# Nanobody design against the MacB ABC transporter domain

The target is the ABC transporter domain of the macrolide export ATP-binding/permease protein MacB from Mannheimia succiniciproducens.

Target sequence: IEIKELNRYFGEGENTVHVLKNISVNIEKGDFVAIIGQSGSGKSTLMNIIGCLDTATSGSYKIDGKETNELTSDQLSDLRSQKFGFIFQRYNLLSALTAAENVALPAIYAGKSQSERLARAEELLKKLGLDGKEKNKPSELSGGQQQRVSIARALMNGGEIILADEPTGALDSHSGENVLEILRQLHSEGHTIIMVTHDKNIAASANRIIEIKDGEIIDDTQKHPVQNTVNNQSKAKSR

Starting nanobody, numbered sequentially along its chain: QVQLQESGGGLVQPGGSLRLSCAASGTPLSALAQGWYRQAPGKERELVASIFLGIETDYAESVEGRFTISRDNVKNTLYLQMNSLKPEDTAMYYCRDNWYNSWGQGTQVTVSS

The two are predicted to dock like this:
């Protein structure tokens, strides 16, 4: 993910609001990034643009070297379904559908049969400790279990990049820690995790913390140093 | 690839106890979900107990209150403590790491007088 001088405006004329102000940031494959900021800082707007749920007003957003500004609506929809898995604070589950049916939804447009989609959805639910609950509806599940269904849904098409908007915000501390442990496991297996939260304790689970204030990045802290150079002129500690 | 090895099965009288162990090697157990399953003669394999994140447990109704699943992260081992055993508990018992979809070979438990 490569973002350069990204801007987002809402409204027109005198009612125009400049929500994102010249955002430049690179997120590497396999990163675990927390985006923090207060309400109204623009953090969710940034996540929506990263997830191709919204389009920047100006600037460059490339994914895998490909400029998203030049994609058609159909190409963006394909990119969104193939690259991103979404986790929302309030789960966003369809109450009329079972857990397995909710998990399988993202694969409807991937051209797979219903039996293939449900079989994969059931395996994802088992991976997340919901063996035996595949036919339960959201009302029959705890909030922590509903969030695990939502996480399984995010993985249905592979979940190369997981976008999580306040993933523990509706959960008690115990259930919230369980969700964070799932995200850590996903990261350890090579998934890219981008999490939006206002809670610094939750953000501490990430390897990189980006703070946004009033539409601007004001801090970008990495727990592990980025490689300084690709040049290996010296093979020893001293030359 | 995680490799799972069950042990602790055997012949026991009704009302007795057994502790099954499932040792992981190759790679550790996943941090997420594991379970014990059993297959009685002439029946399909069924979930007996599950554990999530080493702490959240769930049990089949037929064993609730008698069986306890636990995980020891230091020993990298999953356990099933089986108390008050009944003849209907006779089965081949299997452990599974659900995240890796890895099964053990099974250990036989036989409860008879």
């Amino acid at each position: 993910i490569e973002i350069k001088e990204l801007n987002r405006y809402f409204g027109e004329g005198e009612n125009t609001v400049h929500v994102l102000k010249n955002i430049s940031v690179n997120i590497e494959k396999g990163d675990f990034v927390a985006i923090i900021g207060q309400s109204g800082s623009g953090k969710s707007t940034l996540m929506n643009i990263i997830g191709c749920l919204d389009t920047a007003t100006s600037g460059s957003y490339k994914i895998d070297g490909k400029e998203t500004n030049e994609l058609t609506s159909d190409q963006l929809s394909d990119l969104r379904s193939q690259k991103f898995g979404f986790i929302f604070q309030r789960y966003n589950l369809l109450s009329a559908l079972t857990a397995a049916e909710n998990v399988a939804l993202p694969a409807i447009y991937a051209g797979k049969s219903q039996s293939e989609r449900l079989a994969r959805a059931e395996e994802l639910l088992k991976k997340l400790g919901l063996d035996g609950k595949e036919k339960n509806k959201p009302s029959e599940l705890s909030g922590g279990q509903q969030q695990r269904v939502s996480i399984a849904r995010a993985l249905m098409n592979g979940g190369e990049i997981i976008l999580a908007d306040e993933p523990t915000g509706a959960l008690d501390s115990h259930s919230g820690e369980n969700v964070l442990e799932i995200l850590r496991q996903l990261h350890s297996e090579g998934h890219t995790i981008i999490m939006v939260t206002h809670d610094k304790n939750i953000a501490a689970s990430a390897n990189r913390i980006i703070e946004i204030k009033d539409g601007e990045i004001i801090d970008d802290t990495q727990k592990h140093p980025v490689q300084n150079t690709v040049n290996n002129q010296s093979k020893a500690k001293s030359r | 690839q995680v490799q799972l090895q069950e042990s602790g099965g055997g012949l026991v009288q009704p009302g007795g106890s057994l502790r099954l162990s499932c040792a992981a090697s190759g790679t550790p157990l996943s941090a997420l979900a594991q379970g014990w399953y059993r297959q009685a003669p002439g029946k399909e394999r069924e979930l007996v107990a599950s554990i999530f994140l080493g702490i959240e447990t769930d049990y089949a109704e037929s064993v609730e209150g008698r069986f306890t699943i636990s995980r020891d992260n230091v020993k990298n081992t999953l356990y099933l403590q089986m108390n008050s055993l009944k003849p209907e508990d006779t089965a081949m018992y299997y452990c599974r790491d659900n995240w890796y979809n890895s099964w053990g070979q099974g250990t036989q438990v036989t409860v008879s007088s």

All structures and binding outcomes here come from computational prediction, not measurement.

## Glutamine in place of Asn98

What does a longer amide do at position 98 in the binder's CDR3?

Predicted affinity falls, so the starting design remains the parent, the base for further changes. Asn98 only grazes the target's Lys126, Lys127 and Asp131. The glutamine candidate cannot be placed reliably on the target, and those faint contacts do not explain why.

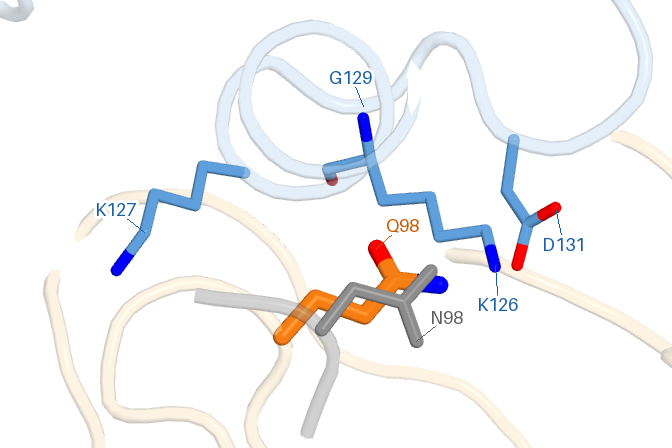
Glutamine (orange) in place of Asn98 (gray), with target residues Lys126, Lys127 and Asp131 (blue). Throughout, dashed lines are the polar contacts of just the one model drawn; some don't hold up in repeat predictions, and the text doesn't count them.

## Serine in place of Ile55

How does a small, polar serine fare at position 55 in CDR2?

It ranks better, and this candidate becomes the parent. Ile55 rests against the target's His174, whereas serine has no lasting partner. That contact seems dispensable, though losing it does not explain the gain.

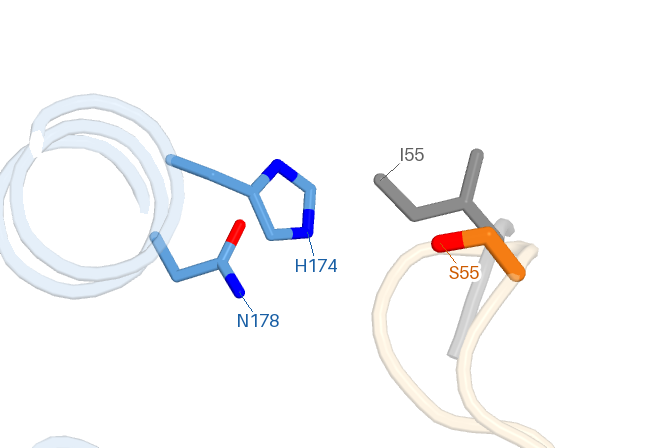
Serine in place of Ile55, with target residues His174 and Asn178.

## Glutamate in place of Leu32, lysine in place of Asn98

What if CDR1 gains a negative charge and CDR3 a positive one?

The pair is predicted to weaken binding greatly and is dropped. In the parent, Leu32 lies against the target's Ile182 and Gln185, and Asn98 skims its Lys126 and Lys127. The candidate has no dependable modelled position. Charge beside a nonpolar isoleucine could be costly, as could lysine among lysines, but the effects cannot be separated.

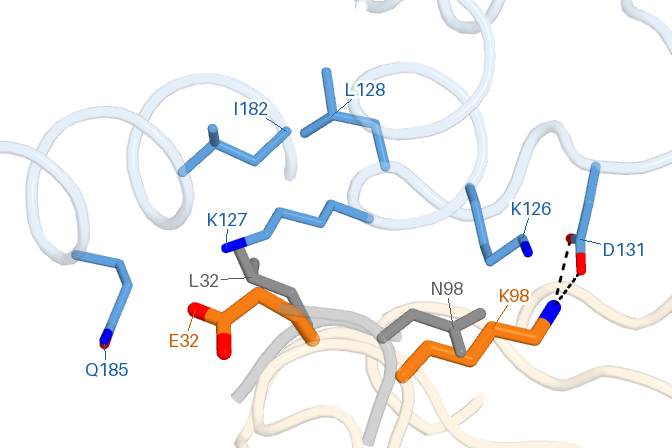
Glutamate in place of Leu32 and lysine in place of Asn98, with target residues Lys126, Lys127, Ile182 and Gln185.

## Arginine in place of Tyr100

Does trading this CDR3 ring for arginine matter?

Predicted affinity stays about level, and the parent is kept. Tyr100 only brushes the target's Gln185 and Glu189. Arginine could in principle pair with that glutamate, but it makes no consistent contact.

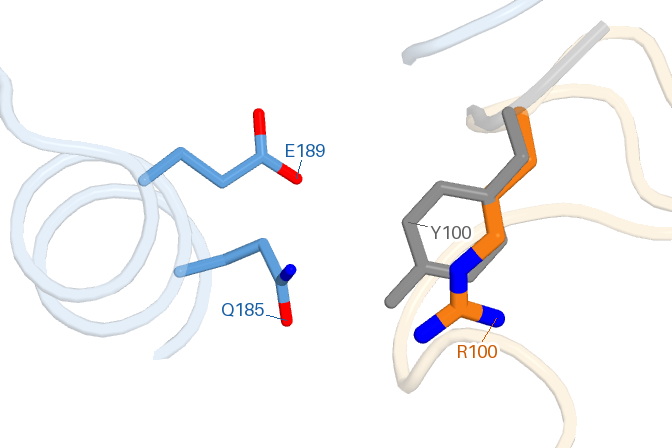
Arginine in place of Tyr100, with target residues Gln185 and Glu189.

## Glutamine in place of Phe52, arginine in place of Trp99

What happens when aromatic residues in CDR2 and CDR3 turn polar?

The candidate ranks far worse and is discarded. The binder's Phe52 covers target residues Leu128, Gly129, Arg148 and Ile182. Its Trp99 nestles among the target's Lys127, Gln185, Leu186 and Glu189, with a backbone hydrogen bond to Lys127 and a hydrogen bond to Glu189. No trustworthy complex emerges after the changes, plausibly because flexible polar chains replace broad rings poorly. Neither change can be blamed individually.

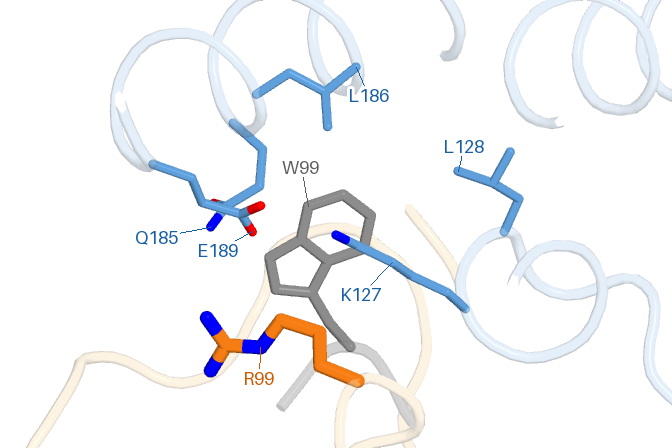
Arginine in place of Trp99, with target residues Lys127, Gln185, Leu186 and Glu189.

## Tryptophan in place of Leu32

How does a bulkier side chain fare at position 32?

It is expected to hurt, so leucine stays. Leu32 fits against the target's Ile182 and Gln185, while the tryptophan candidate's placement is uncertain. There may be too little room for an indole beside this helix.

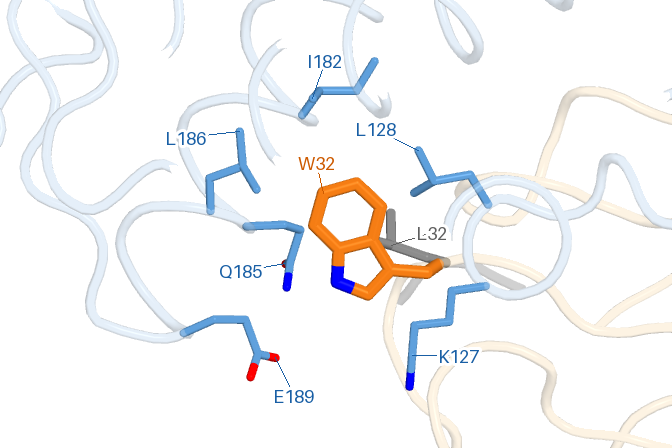
Tryptophan in place of Leu32, with target residues Lys127, Leu128, Ile182 and Gln185.

## Proline in place of Ala31, arginine in place of Leu53

What comes of proline in CDR1 together with arginine in CDR2?

Predicted affinity rises sharply, and both changes carry forward. Ala31 hardly reaches the target's Glu181 and Gln185, but proline settles against them. Arg53 keeps leucine's contacts with target Asn178 and Glu181 and adds a hydrogen bond to Asn178. Elsewhere, the binder's Tyr37, Phe52 and Trp99 gain close contact with the target's Asp131, Asn178 and Leu128, respectively.

Proline may stiffen its loop, and arginine may suit this polar, acidic helix, but this candidate cannot apportion the credit.

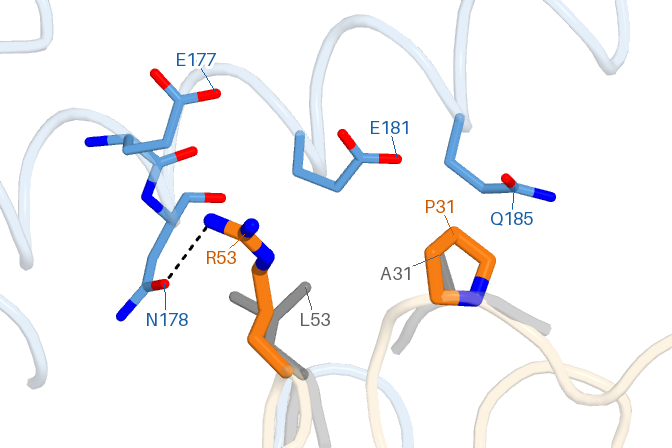
Proline in place of Ala31 and arginine in place of Leu53, with target residues Glu177, Asn178, Glu181 and Gln185.

## Serine in place of Leu32, glutamate in place of Arg53

What follows from serine at position 32 and a reversed charge at 53?

Predicted affinity falls steeply, and the parent stands. Ser32 exchanges leucine's contacts with target Ile182 and Gln185 for a hydrogen bond to the backbone of target Lys127. Glu53 still lies against the target's Asn178 and Glu181 but loses the hydrogen bond to Asn178. Lost nonpolar contact, repulsion between glutamates, or both may be responsible.

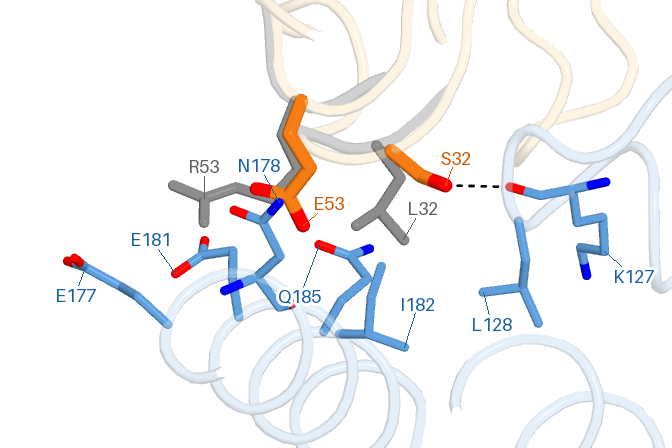
Serine in place of Leu32 and glutamate in place of Arg53, with target residues Lys127, Asn178, Glu181 and Ile182.

## Valine in place of Leu32

What if position 32 shrinks but stays nonpolar?

The change is predicted to strengthen binding and joins the parent. Leucine presses against the target's Ile182 and Gln185, while valine only skims them, along with Lys127 and Leu128. The binder's Trp99, however, now reaches Ile182. A compact nonpolar residue may let Trp99 seat more fully. That contact is not sufficient by itself, since it also appears in the candidate with Ser32 and Glu53.

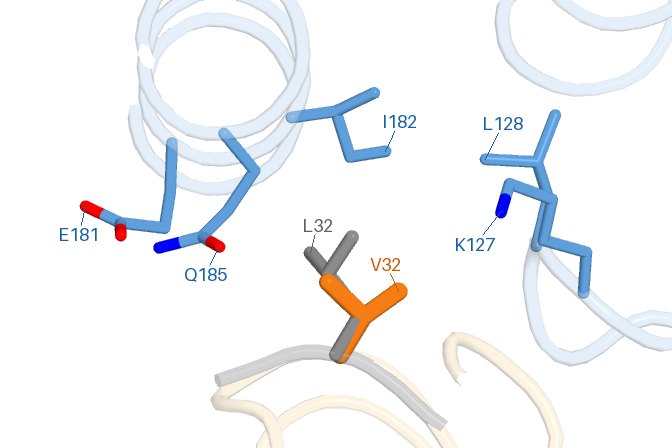
Valine in place of Leu32, with target residues Lys127, Leu128, Ile182 and Gln185.

## Tyrosine in place of Phe52, valine in place of Tyr100

How does the binder fare with an added hydroxyl at 52 and valine at 100?

It ranks far worse, and neither change is kept. Tyr52 meets the same target residues as phenylalanine: Leu128, Gly129, Arg148, Asn178 and Ile182. Val100 loses tyrosine's light touch on target Gln185 and Glu189. These contacts do not explain so large a drop; a poorly accommodated hydroxyl or an altered CDR3 shape is possible.

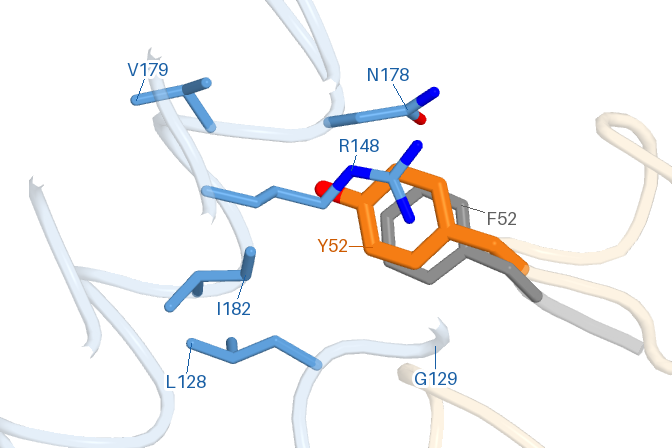
Tyrosine in place of Phe52, with target residues Leu128, Gly129, Arg148, Asn178 and Ile182.

## Leucine in place of Arg53

What does returning position 53 to leucine do?

The reversal is expected to hurt, so arginine remains. Leucine still contacts the target's Asn178 and Glu181, but its side chain cannot hydrogen-bond. The binder also loses contacts from Pro31 to target Glu181 and Trp99 to target Leu128, plus a hydrogen bond from Glu56 to target Gln145. Arginine thus contributes in its own right, perhaps by steadying the wider interface.

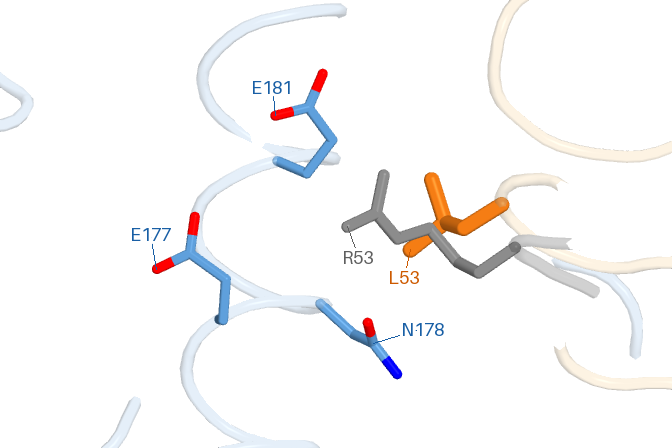
Leucine in place of Arg53, with target residues Glu177, Asn178 and Glu181.

## Methionine in place of Phe52

How does a flexible nonpolar chain compare with the ring at 52?

Predicted affinity falls, and phenylalanine is retained. Methionine keeps contact with the target's Gly129, Arg148 and Asn178 but misses Leu128 and Ile182. The binder's Arg53 trades target Asn178 for a salt bridge with Glu181, and its Trp99 loses Ile182. The ring seems better shaped to span this nonpolar patch.

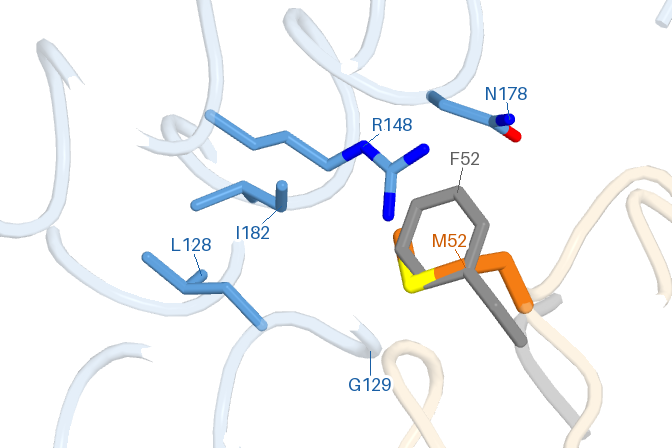
Methionine in place of Phe52, with target residues Leu128, Gly129, Arg148, Asn178 and Ile182.

## Serine in place of Arg53, arginine in place of Glu56

What if CDR2 carries serine at 53 and arginine at 56?

The combination is predicted to weaken binding severely and is set aside. The parent's Arg53 hydrogen-bonds to target Asn178, while its Glu56 hydrogen-bonds to target Gln145 and forms a salt bridge with Arg148. The candidate finds no reliable orientation. Serine may be too short, and Arg56 may repel Arg148, though neither effect is isolated.

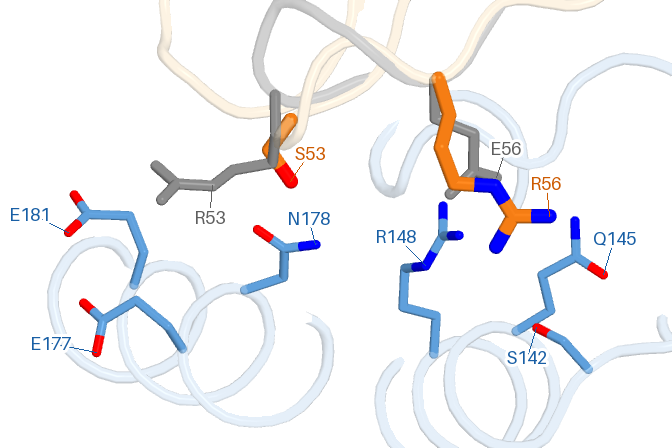
Serine in place of Arg53 and arginine in place of Glu56, overlaid on the parent's pose, with target residues Gln145, Arg148, Asn178 and Glu181.

## Valine in place of Pro31, arginine in place of Ala33

How does CDR1 respond to valine at 31 and arginine at 33?

This candidate ranks far worse, leaving the parent unchanged. Pro31 sits against the target's Glu181 and Gln185, and Ala33 lightly touches the target stretch from Lys126 to Gly129. The new complex is too uncertain to read. Arginine might crowd that stretch, or losing proline might loosen the loop.

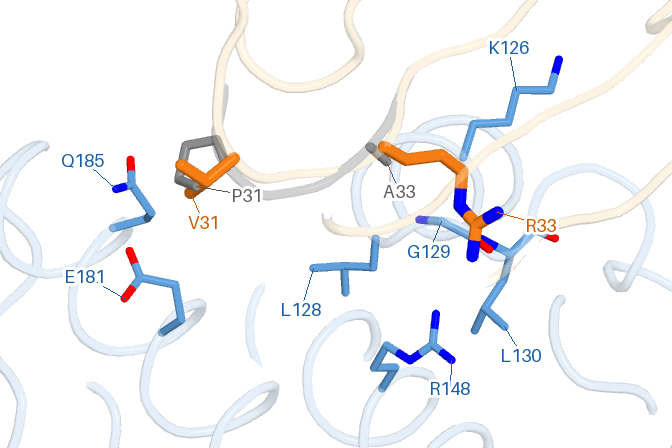
Valine in place of Pro31 and arginine in place of Ala33, overlaid on the parent's pose, with target residues Lys126, Leu128, Gly129, Glu181 and Gln185.

## Threonine in place of Glu56, glutamate in place of Trp99

What results from threonine at 56 combined with glutamate at 99?

Predicted affinity falls a long way, and both changes are rejected. Threonine cannot reproduce the salt bridge from Glu56 to target Arg148. Glutamate removes the ring lying against the target's Leu128, Ile182 and Leu186 and could repel its Glu189. Either may matter, but the candidate yields no credible arrangement to inspect.

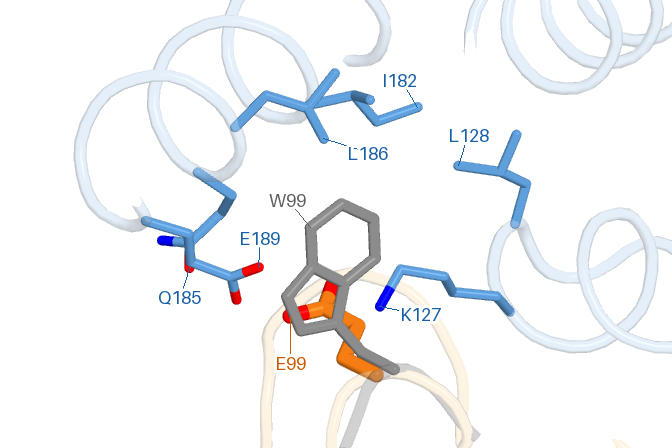
Glutamate in place of Trp99, overlaid on the parent's pose, with target residues Lys127, Leu128, Ile182, Leu186 and Glu189.

## The resulting design

The best design ranks far better than the start. It has proline in place of Ala31, valine in place of Leu32, arginine in place of Leu53 and serine in place of Ile55, and its interface is modelled with confidence.

Final sequence: QVQLQESGGGLVQPGGSLRLSCAASGTPLSPVAQGWYRQAPGKERELVASIFRGSETDYAESVEGRFTISRDNVKNTLYLQMNSLKPEDTAMYYCRDNWYNSWGQGTQVTVSS

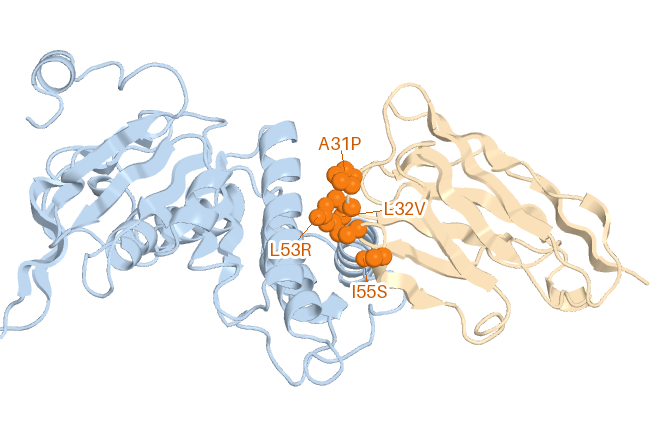
The final complex, with the target pale blue, the binder pale orange and side chains that differ from the start as orange spheres.

## What does this target want from a binder?

The predictions favor an aromatic core, with the binder's Phe52 and Trp99 covering the target's Leu128 and Ile182, although Trp99 is never changed alone. Beside it, they favor compact, nonpolar valine at 32, small serine at 55, and arginine at 53 to hydrogen-bond with target Asn178. Proline at 31 fits against the target helix, but its separate contribution is unknown.

Around this core, the modelled binder forms salt bridges from Glu56, Asp58 and Arg96 to the target's Arg148, Lys133 and Glu123, respectively. Framework residues Tyr37 and Leu47 meet target Asp131, and the binder's Asn98 hydrogen-bonds to the backbone of target Lys126.

Single changes argue against tryptophan at 32, methionine at 52, leucine at 53 and glutamine at 98. Paired changes suggest, less certainly, avoiding charge at 32, 33 or 99, polar groups at 52, and reversed charges at 53 or 56.